# Mutating a minibinder against TATA-box binding protein

The target is TATA-box binding protein from Pentapetalae.

Target sequence: MPRILNTYSLMRFQRFAAVIMRIRDPKTTALIFASGKMVCTGAKSEQQSKLAARKYARIIQKLGFPAKFKDFKIQNIVGSCDVKFPIRLEGLAYAHGAFSSYEPELFPGLIYRMKQPKIVLLIFVSGKIVLTGAKVRDETYAAFENIYPVLNEFRKVQQ

Starting minibinder: MSELIKYLKKLVRSTLANFPPPGFYINPDGDDDETEEEREERIRIQEELIEELREALAKLEALQ

Here is the predicted structure of the unmutated complex.
Amino acid sequence: MPRILNTYSLMRFQRFAAVIMRIRDPKTTALIFASGKMVCTGAKSEQQSKLAARKYARIIQKLGFPAKFKDFKIQNIVGSCDVKFPIRLEGLAYAHGAFSSYEPELFPGLIYRMKQPKIVLLIFVSGKIVLTGAKVRDETYAAFENIYPVLNEFRKVQQ
Amino acid sequence: MSELIKYLKKLVRSTLANFPPPGFYINPDGDDDETEEEREERIRIQEELIEELREALAKLEALQ
């Protein structure tokens, strides 16, 4: 079973030196930027992400900054994995032309625009995959489950 | 060609911006900590992808 290695969410940035905070409940990590804006990652749900963000905002207020919990939004989730076999990108692009853009002179990866879920995948010859555009983790996992048979079909077989 | 290059630059920049900083804990499941080998593999895969995306972006930026 290939693994989805990364999922995270990102909020807006501005002008403070970045600071990393962690809390245990919900178990999360915040990157707090010089702007006073924050990226909260590691939550298991949107509700827990929102709760975590409120806890971080309260901590910042106790430190004497005029922080308010505002504009919470799941921005984008990026996943990555390695299927551990090389991929025939030209063949994949030809068979799935409606979804694929592959211009190796410009970019070494195939760009696969999946419609359901609506996810953009970057597929490299090495078998490394980036999945981006998800608003919830389940979309990233569903996109991988959908693409894996295609990757396997176009597995590069070495003679 | 110019529009494809612009699109690719935007896609790669946004993808890179969404990777967490090195050492950032990103496994939210909380069951067990990954093994040392699993953690090293995850970091290696992520670092290799970031490097490849940065190199590709540099090539795209040079075309403009």

All structures and binding effects described here are computed, and none is measured.

## Design 1: E52L

The E52L variant is predicted to bind more strongly than the starting sequence. With Glu52 in its second helix, the binder has no reliably modelled position on the target. With Leu52 it docks, and the leucine rests against target Phe124. An aromatic surface likely suits a hydrocarbon side chain better than a carboxylate, which is costly to strip of water. This design becomes the parent sequence.

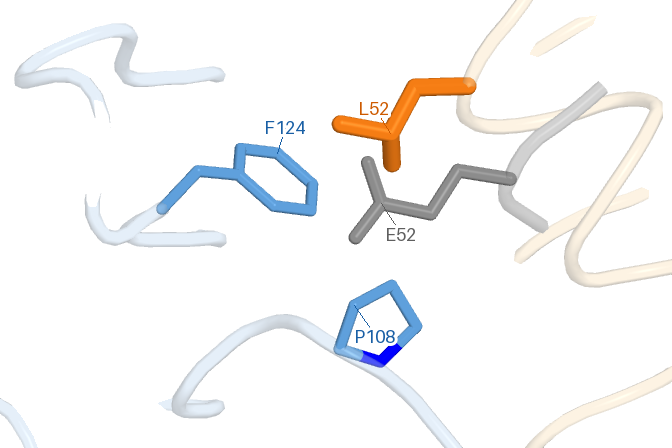
E52L near target Pro108 and Phe124, with the old side chain in gray, the new one in orange and target residues in blue. Each close-up shows one of several predicted models, with close polar atoms joined by dashes; the text counts only contacts that most of the models share.

## Design 2: Q46I/A56W

When Q46I/A56W is introduced into the parent sequence, predicted binding is greatly weakened. In the parent's second helix, Gln46 grazes target Ser80 and Ala56 fits against target Phe107 and Pro108. The variant has no dependable binding mode. Tryptophan may be too large for alanine's space, although Q46I could also contribute. Both mutations are dropped.

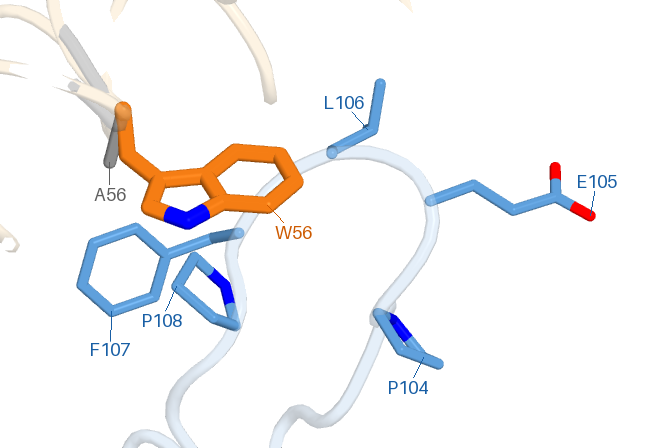
A56W, overlaid on the parent's pose, beside target Leu106, Phe107 and Pro108.

## Design 3: L4A

My read on L4A is a probable loss in predicted affinity. Leu4, in the first helix, lies against target Glu103 and Leu106. Ala4 only brushes Leu106, and the binder shifts. A methyl group seems too short to cover this patch, so Leu4 stays.

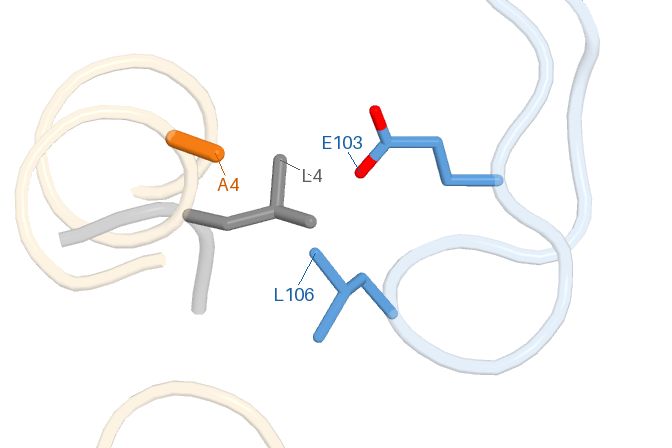
L4A beside target Glu103 and Leu106.

## Design 4: F24E/I45D/Q46E

The F24E/I45D/Q46E variant is expected to bind far more weakly than the parent. Phe24, in the binder's loop, has no consistent target contact at this stage. In the second helix, Ile45 lies against target Asp82 and Lys128, and Gln46 skims Ser80. The variant cannot be placed reliably. Added negative charge near Asp82 is a plausible cause, but the mutations are not separated here, and none is kept.

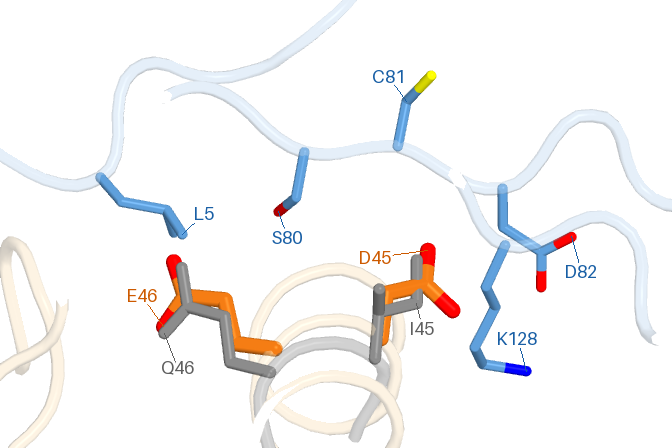
I45D and Q46E, overlaid on the parent's pose, near target Ser80, Asp82 and Lys128.

## Design 5: L11A/E48D/L53H

With L11A/E48D/L53H in the parent sequence, modelled binding falls sharply. Leu11 in the first helix normally meets target Ile111 and Leu122. In the second, Glu48 forms a salt bridge with target Lys128, and Leu53 leans on Phe107. The variant loses its defined docking. Shrinking one leucine, making another polar and shortening the acid could each do harm, and all are discarded.

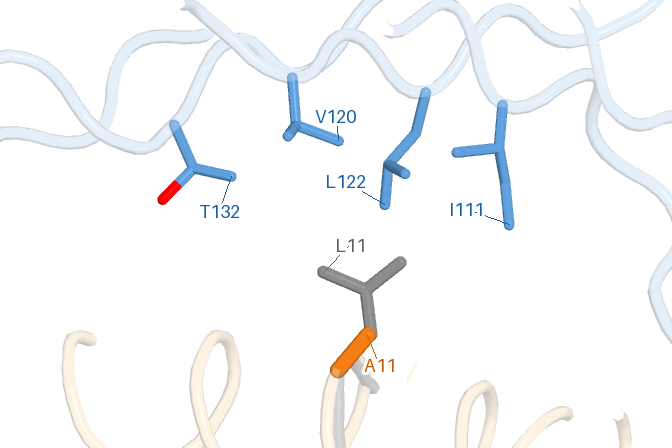
L11A, overlaid on the parent's pose, facing target Ile111, Val120 and Leu122.

## Design 6: I45D

I read I45D alone as a likely loss in computed affinity. Ile45 sits against target Asp82 and Lys128, whereas the Asp45 variant has no clear placement. Aspartate could in principle pair with the lysine, but repulsion from Asp82 may prevail. The loss is smaller than in design 4, suggesting that the other mutations added to the damage there. The parent is unchanged.

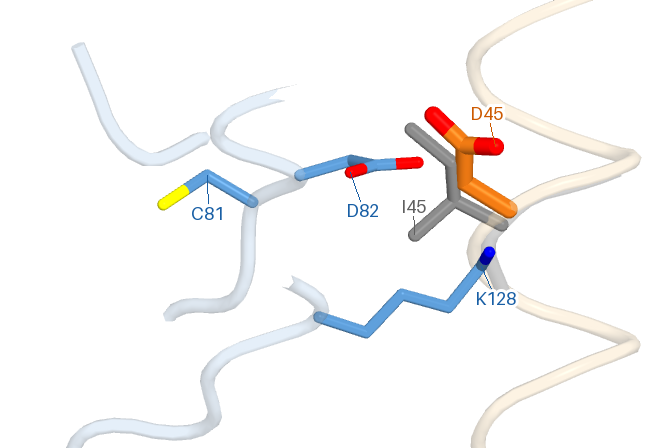
I45D, overlaid on the parent's pose, near target Asp82 and Lys128.

## Design 7: L8E

The L8E variant is predicted to bind much more weakly than the parent. Leu8, in the first helix, nestles against target Leu106 and Phe107, and with glutamate the model finds no convincing complex. A negative charge is probably unwelcome on this nonpolar patch, especially with target Glu103 nearby. Leu8 is retained.

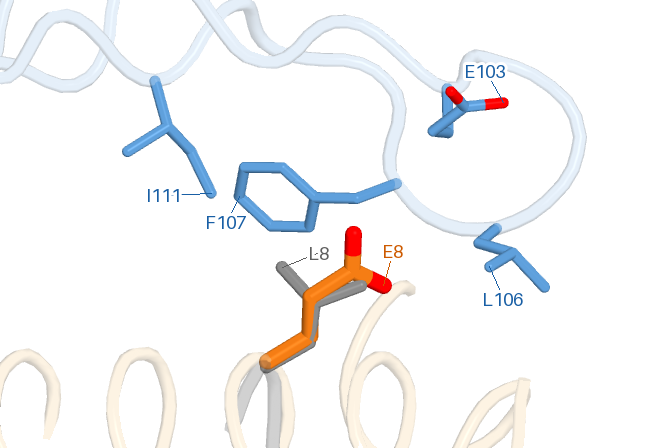
L8E, overlaid on the parent's pose, near target Glu103, Leu106 and Phe107.

## Design 8: L8F

When L8F is introduced, predicted binding is greatly weakened. Phenylalanine is hydrophobic like leucine, yet the fit against target Leu106 and Phe107 gives way to an uncertain placement. The contacts do not show why, but nonpolar character alone is apparently insufficient in this parent. The mutation is set aside.

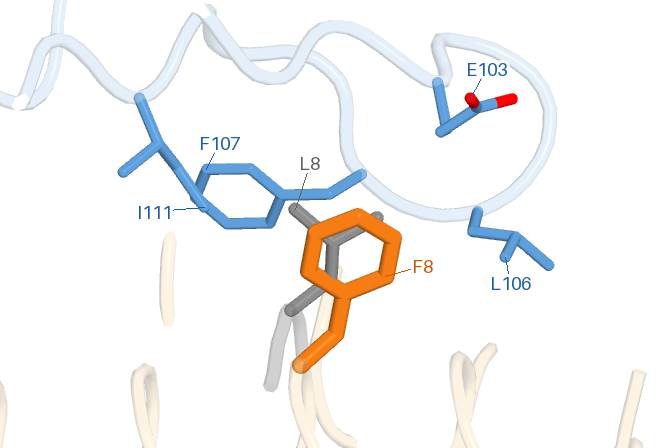
L8F near target Leu106, Phe107 and Ile111.

## Design 9: K59H

For K59H, my read is a probable drop in modelled affinity. Lys59, in the second helix, makes no lasting target contact, yet the His59 variant no longer docks reliably. No lost contact explains this, though histidine's lower helix propensity or the removed charge might matter. Lys59 stays.

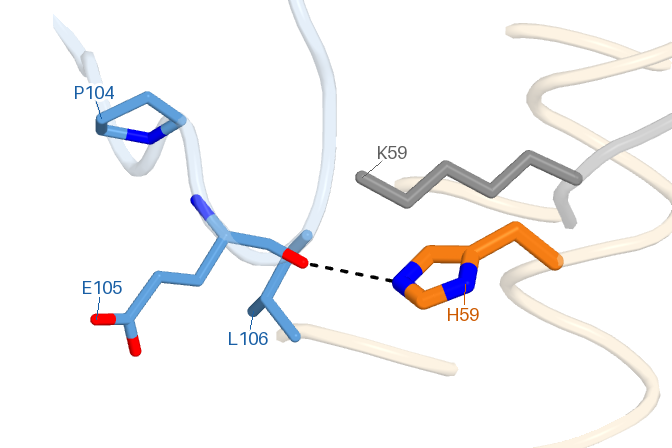
K59H near target Pro104, Glu105 and Leu106.

## Design 10: A17E

The A17E variant is expected to bind more strongly than the parent. Neither Ala17 nor Glu17, in the first helix, touches the target consistently. The binder shifts, however, bringing its Thr15 onto target Val78 and its Asn18 onto target Asn76. The benefit therefore appears indirect. This design becomes the parent sequence.

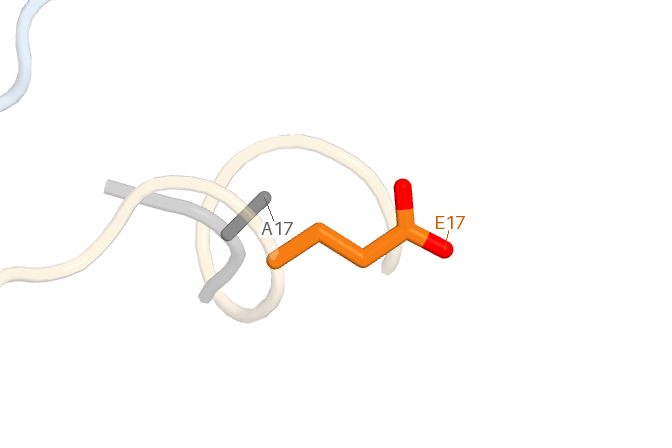
A17E, with the old binder overlaid on the new pose and no target residue close enough to be drawn.

## Design 11: L52I

Introducing L52I leaves predicted binding essentially unchanged. Both side chains rest on target Phe124 from the second helix. Together with design 1, this suggests that the site needs a nonpolar group of about this size and tolerates different branching. The parent keeps Leu52.

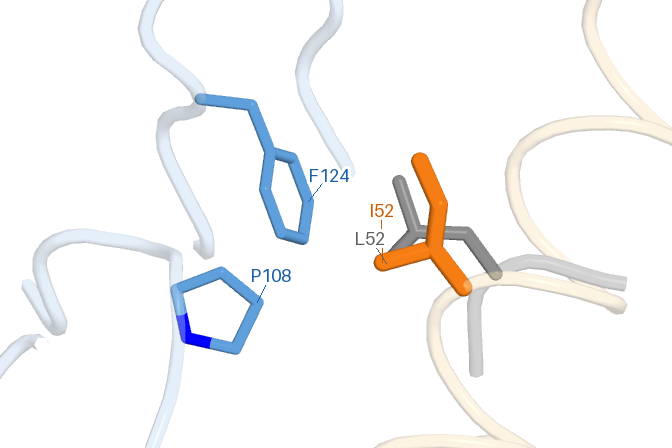
L52I beside target Pro108 and Phe124.

## Design 12: I45T

My read on I45T is a likely gain in predicted affinity. Ile45 touches both target Asp82 and Lys128, while Thr45 keeps only the lysine contact. A small, neutral, polar residue may suit these charged neighbours better than isoleucine, without the repulsion suspected for aspartate in design 6. I45T is carried forward.

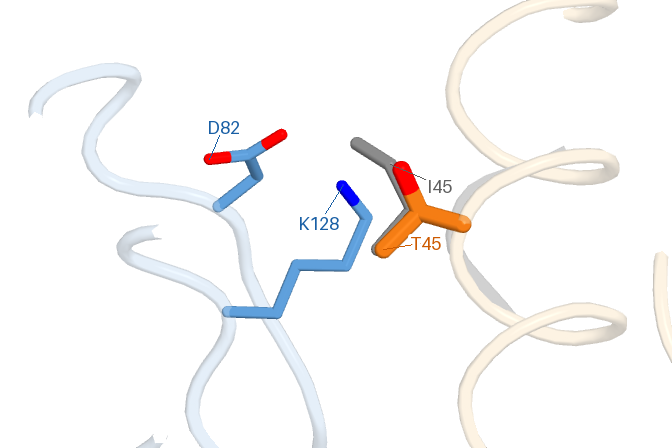
I45T near target Asp82 and Lys128.

## Design 13: F24M/Y25G

The F24M/Y25G variant is predicted to bind more strongly than the parent. By now, the binder's loop residue Phe24 lies on target Ile20, Thr29 and Leu31, and Tyr25 grazes Thr29. Neither replacement holds a steady contact. The binder also moves, and its Pro28 leaves target Lys27 and Thr28. These losses do not explain the gain, although a more flexible loop might let the helices seat better. Both mutations join the parent.

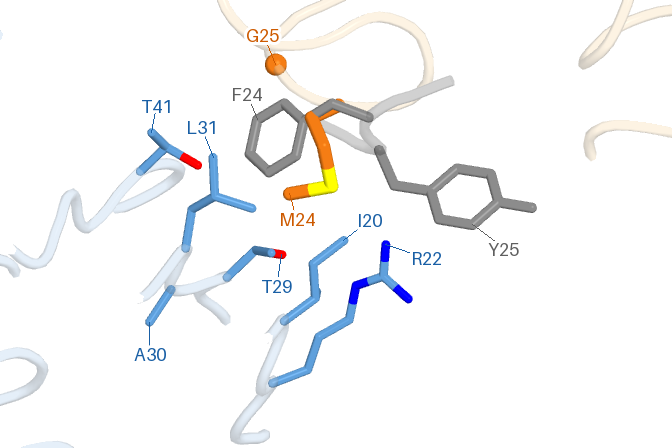
F24M and Y25G near target Ile20, Thr29 and Leu31.

## Design 14: L8Y/N27K/E41S

When L8Y/N27K/E41S is introduced, modelled binding improves. Tyr8 keeps leucine's contacts with target Leu106, Phe107 and Ile111, reaches Glu103 and hydrogen-bonds to Ser101. In the binder's loop, Asn27 only skims target Ser80, Cys81 and Tyr141, whereas Lys27 makes a backbone hydrogen bond to Tyr141. In the second helix, Ser41 gives up glutamate's salt bridge with target Lys84 and merely brushes it. The binder shifts, and its Met24 settles on target Leu31.

Tyrosine's hydroxyl may supply what phenylalanine lacked in design 8, but the parent differs and no single mutation can take the credit. All are carried forward.

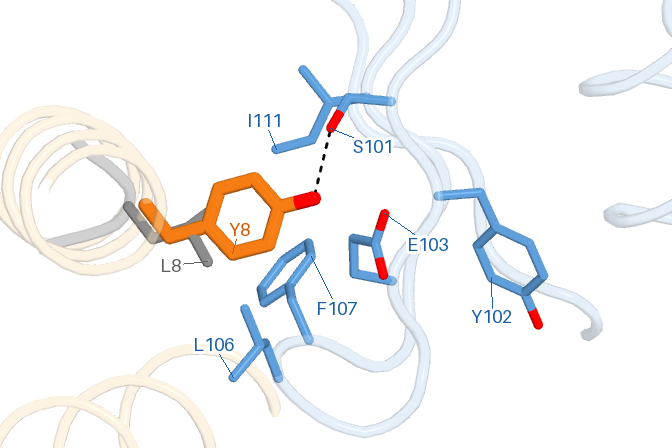
L8Y among target Ser101, Glu103, Leu106, Phe107 and Ile111.

## Design 15: P21T/K27R/D31Y

I read P21T/K27R/D31Y as probably making no real difference to computed affinity. All these positions are in the binder's loop. Thr21 loses proline's contact with target Met11, Arg27 only grazes target Tyr141 without the backbone hydrogen bond, and Tyr31 loses aspartate's faint contact with target Lys27. Either these contacts contribute little or the effects offset each other. The parent stands.

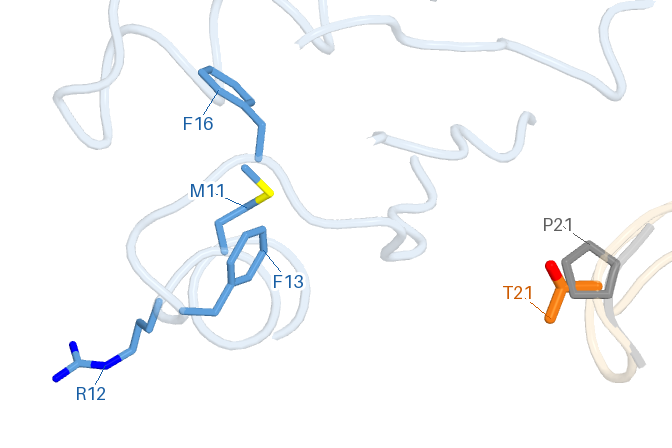
P21T near target Met11, Arg12 and Phe13.

## Design 16: Y8Q

The Y8Q variant is expected to bind far more weakly than the parent. Gln8 touches only target Ile111, giving up the Ser101 hydrogen bond and the contacts with Glu103, Leu106 and Phe107. As the binder shifts, its Leu4 leaves target Glu103, its Leu11 leaves Leu122, and its Pro20 moves from target Val78 to Thr7. Tyr8 seems to anchor the first helix through both ring and hydroxyl, and it stays.

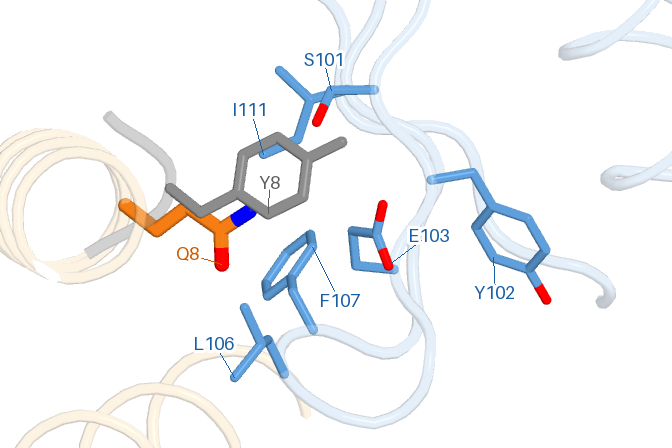
Y8Q among target Ser101, Leu106, Phe107 and Ile111.

## Design 17: E17H

With E17H in the parent sequence, predicted binding is weakened. Glu17 now lightly touches target Arg12, while His17 has no regular partner. The binder moves, and its Tyr8 loses the hydrogen bond to target Ser101. Since glutamate fares better than both alanine and histidine, a loose charge attraction may help orient the helix. Glu17 is kept.

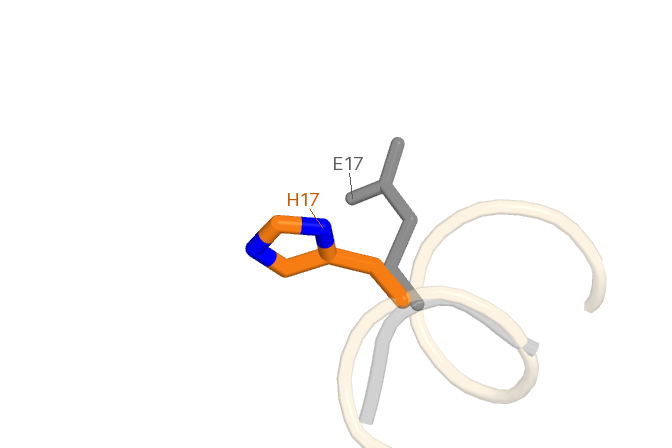
E17H, with no target residue close enough to be drawn.

## Design 18: L49Y

My read on L49Y is a probable large loss in predicted affinity. Leu49, in the second helix, sits against target Phe124, Lys128 and Val130. Tyr49 trades Phe124 for Ser80 and hydrogen-bonds to the backbone of target Cys81 and Asp82. In the shifted complex, binder Tyr8 and Ala56 gain packing against target Ser101 and Pro108, respectively, but binder Thr45 leaves Lys128 and Leu53 leaves Phe107. The larger ring probably displaces the helix at a cost that new hydrogen bonds cannot repay. Leu49 remains.

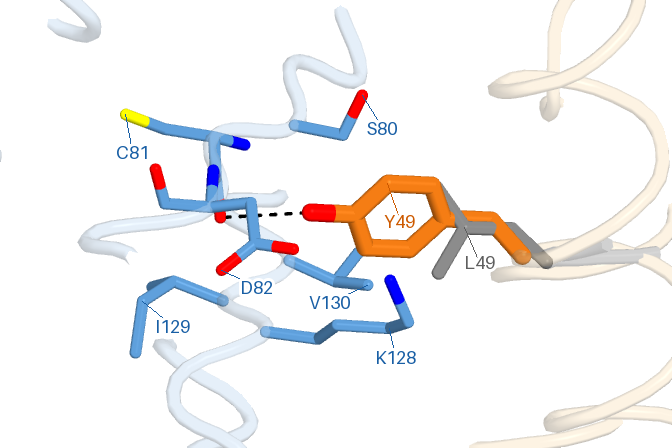
L49Y near target Ser80, Cys81, Asp82, Lys128 and Val130, with the old binder overlaid on the new pose.

## Design 19: N18T/P28S/L63Y

The N18T/P28S/L63Y variant is predicted to bind more weakly than the parent. In the first helix, Thr18 replaces light contacts around target Asn76 with a hydrogen bond to it. In the loop, Ser28 meets target Tyr141 where proline met Cys81. In the second helix, Tyr63 rests on target Leu106, which leucine only grazed.

The binder shifts, bringing its Phe19 to target Ser80 and its Lys59 to the Glu105 backbone. Meanwhile its Met24, Ile26 and Lys27 lose their contacts with target Leu31, Thr140 and Tyr141, respectively. This loop rearrangement may outweigh the gains, and the mutations are dropped.

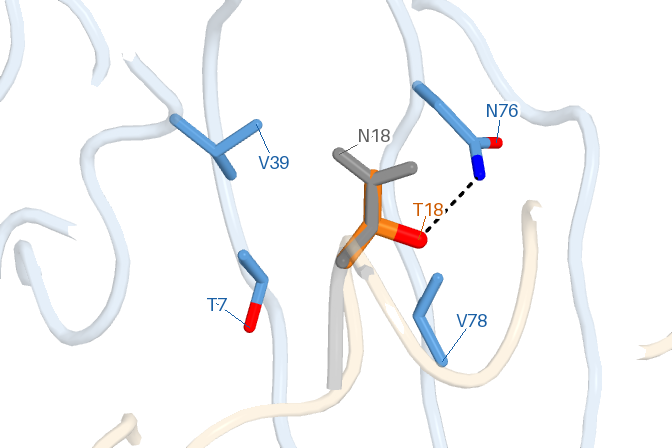
N18T near target Asn76 and Val78, with the old binder overlaid on the new pose.

## The resulting minibinder

The best design overall is design 14, which carries L8Y/A17E/F24M/Y25G/N27K/E41S/I45T/E52L. It has a well-defined modelled interface and is predicted to bind far better than the starting sequence.

Final sequence: MSELIKYYKKLVRSTLENFPPPGMGIKPDGDDDETEEERESRIRTQEELIELLREALAKLEALQ

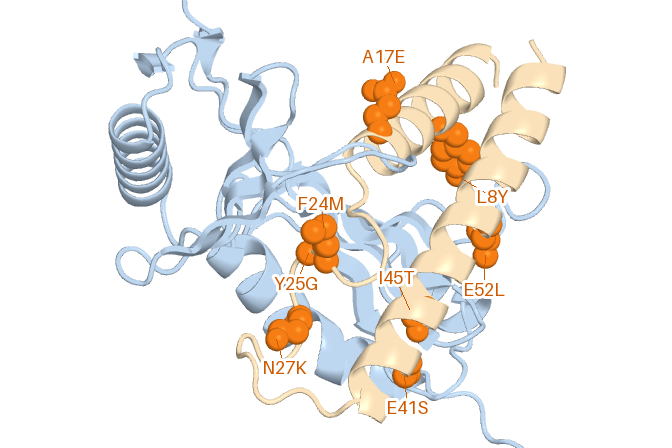
The whole final complex, with the target in pale blue, the binder in pale orange and side chains that differ from the start as orange spheres.

## What this target wants from a binder

The predictions favor nonpolar coverage of target Leu106, Phe107, Ile111, Leu122, Phe124 and Val130. The binder's first helix supplies Leu4, Ile5, Tyr8, Leu11 and Val12, with Tyr8 also hydrogen-bonding to target Ser101. The second supplies Leu49, leucine or isoleucine at 52, Leu53, a small Ala56 and Leu60. Of these, positions 4, 8, 49 and 52 have support from single mutations.

At the charged edge, the models favor a neutral Thr45 against target Lys128, alongside the salt bridge from binder Glu48. They also prefer Glu17 and Lys59 in the binder, despite little direct contact. The binder's loop adds nonpolar contacts, with Phe19 and Pro20 on target Val78, Met24 on target Ile20 and Leu31, and Ile26 on target Arg137, Thr140 and Tyr141.

The predictions argue against glutamate at 8 or 52, aspartate at 45, alanine at 4, glutamine or phenylalanine at 8, histidine at 17 or 59, tyrosine at 49 and possibly tryptophan at 56. Above all, they favor side chains that keep both helices seated on the nonpolar surface over those that add hydrogen bonds at its expense.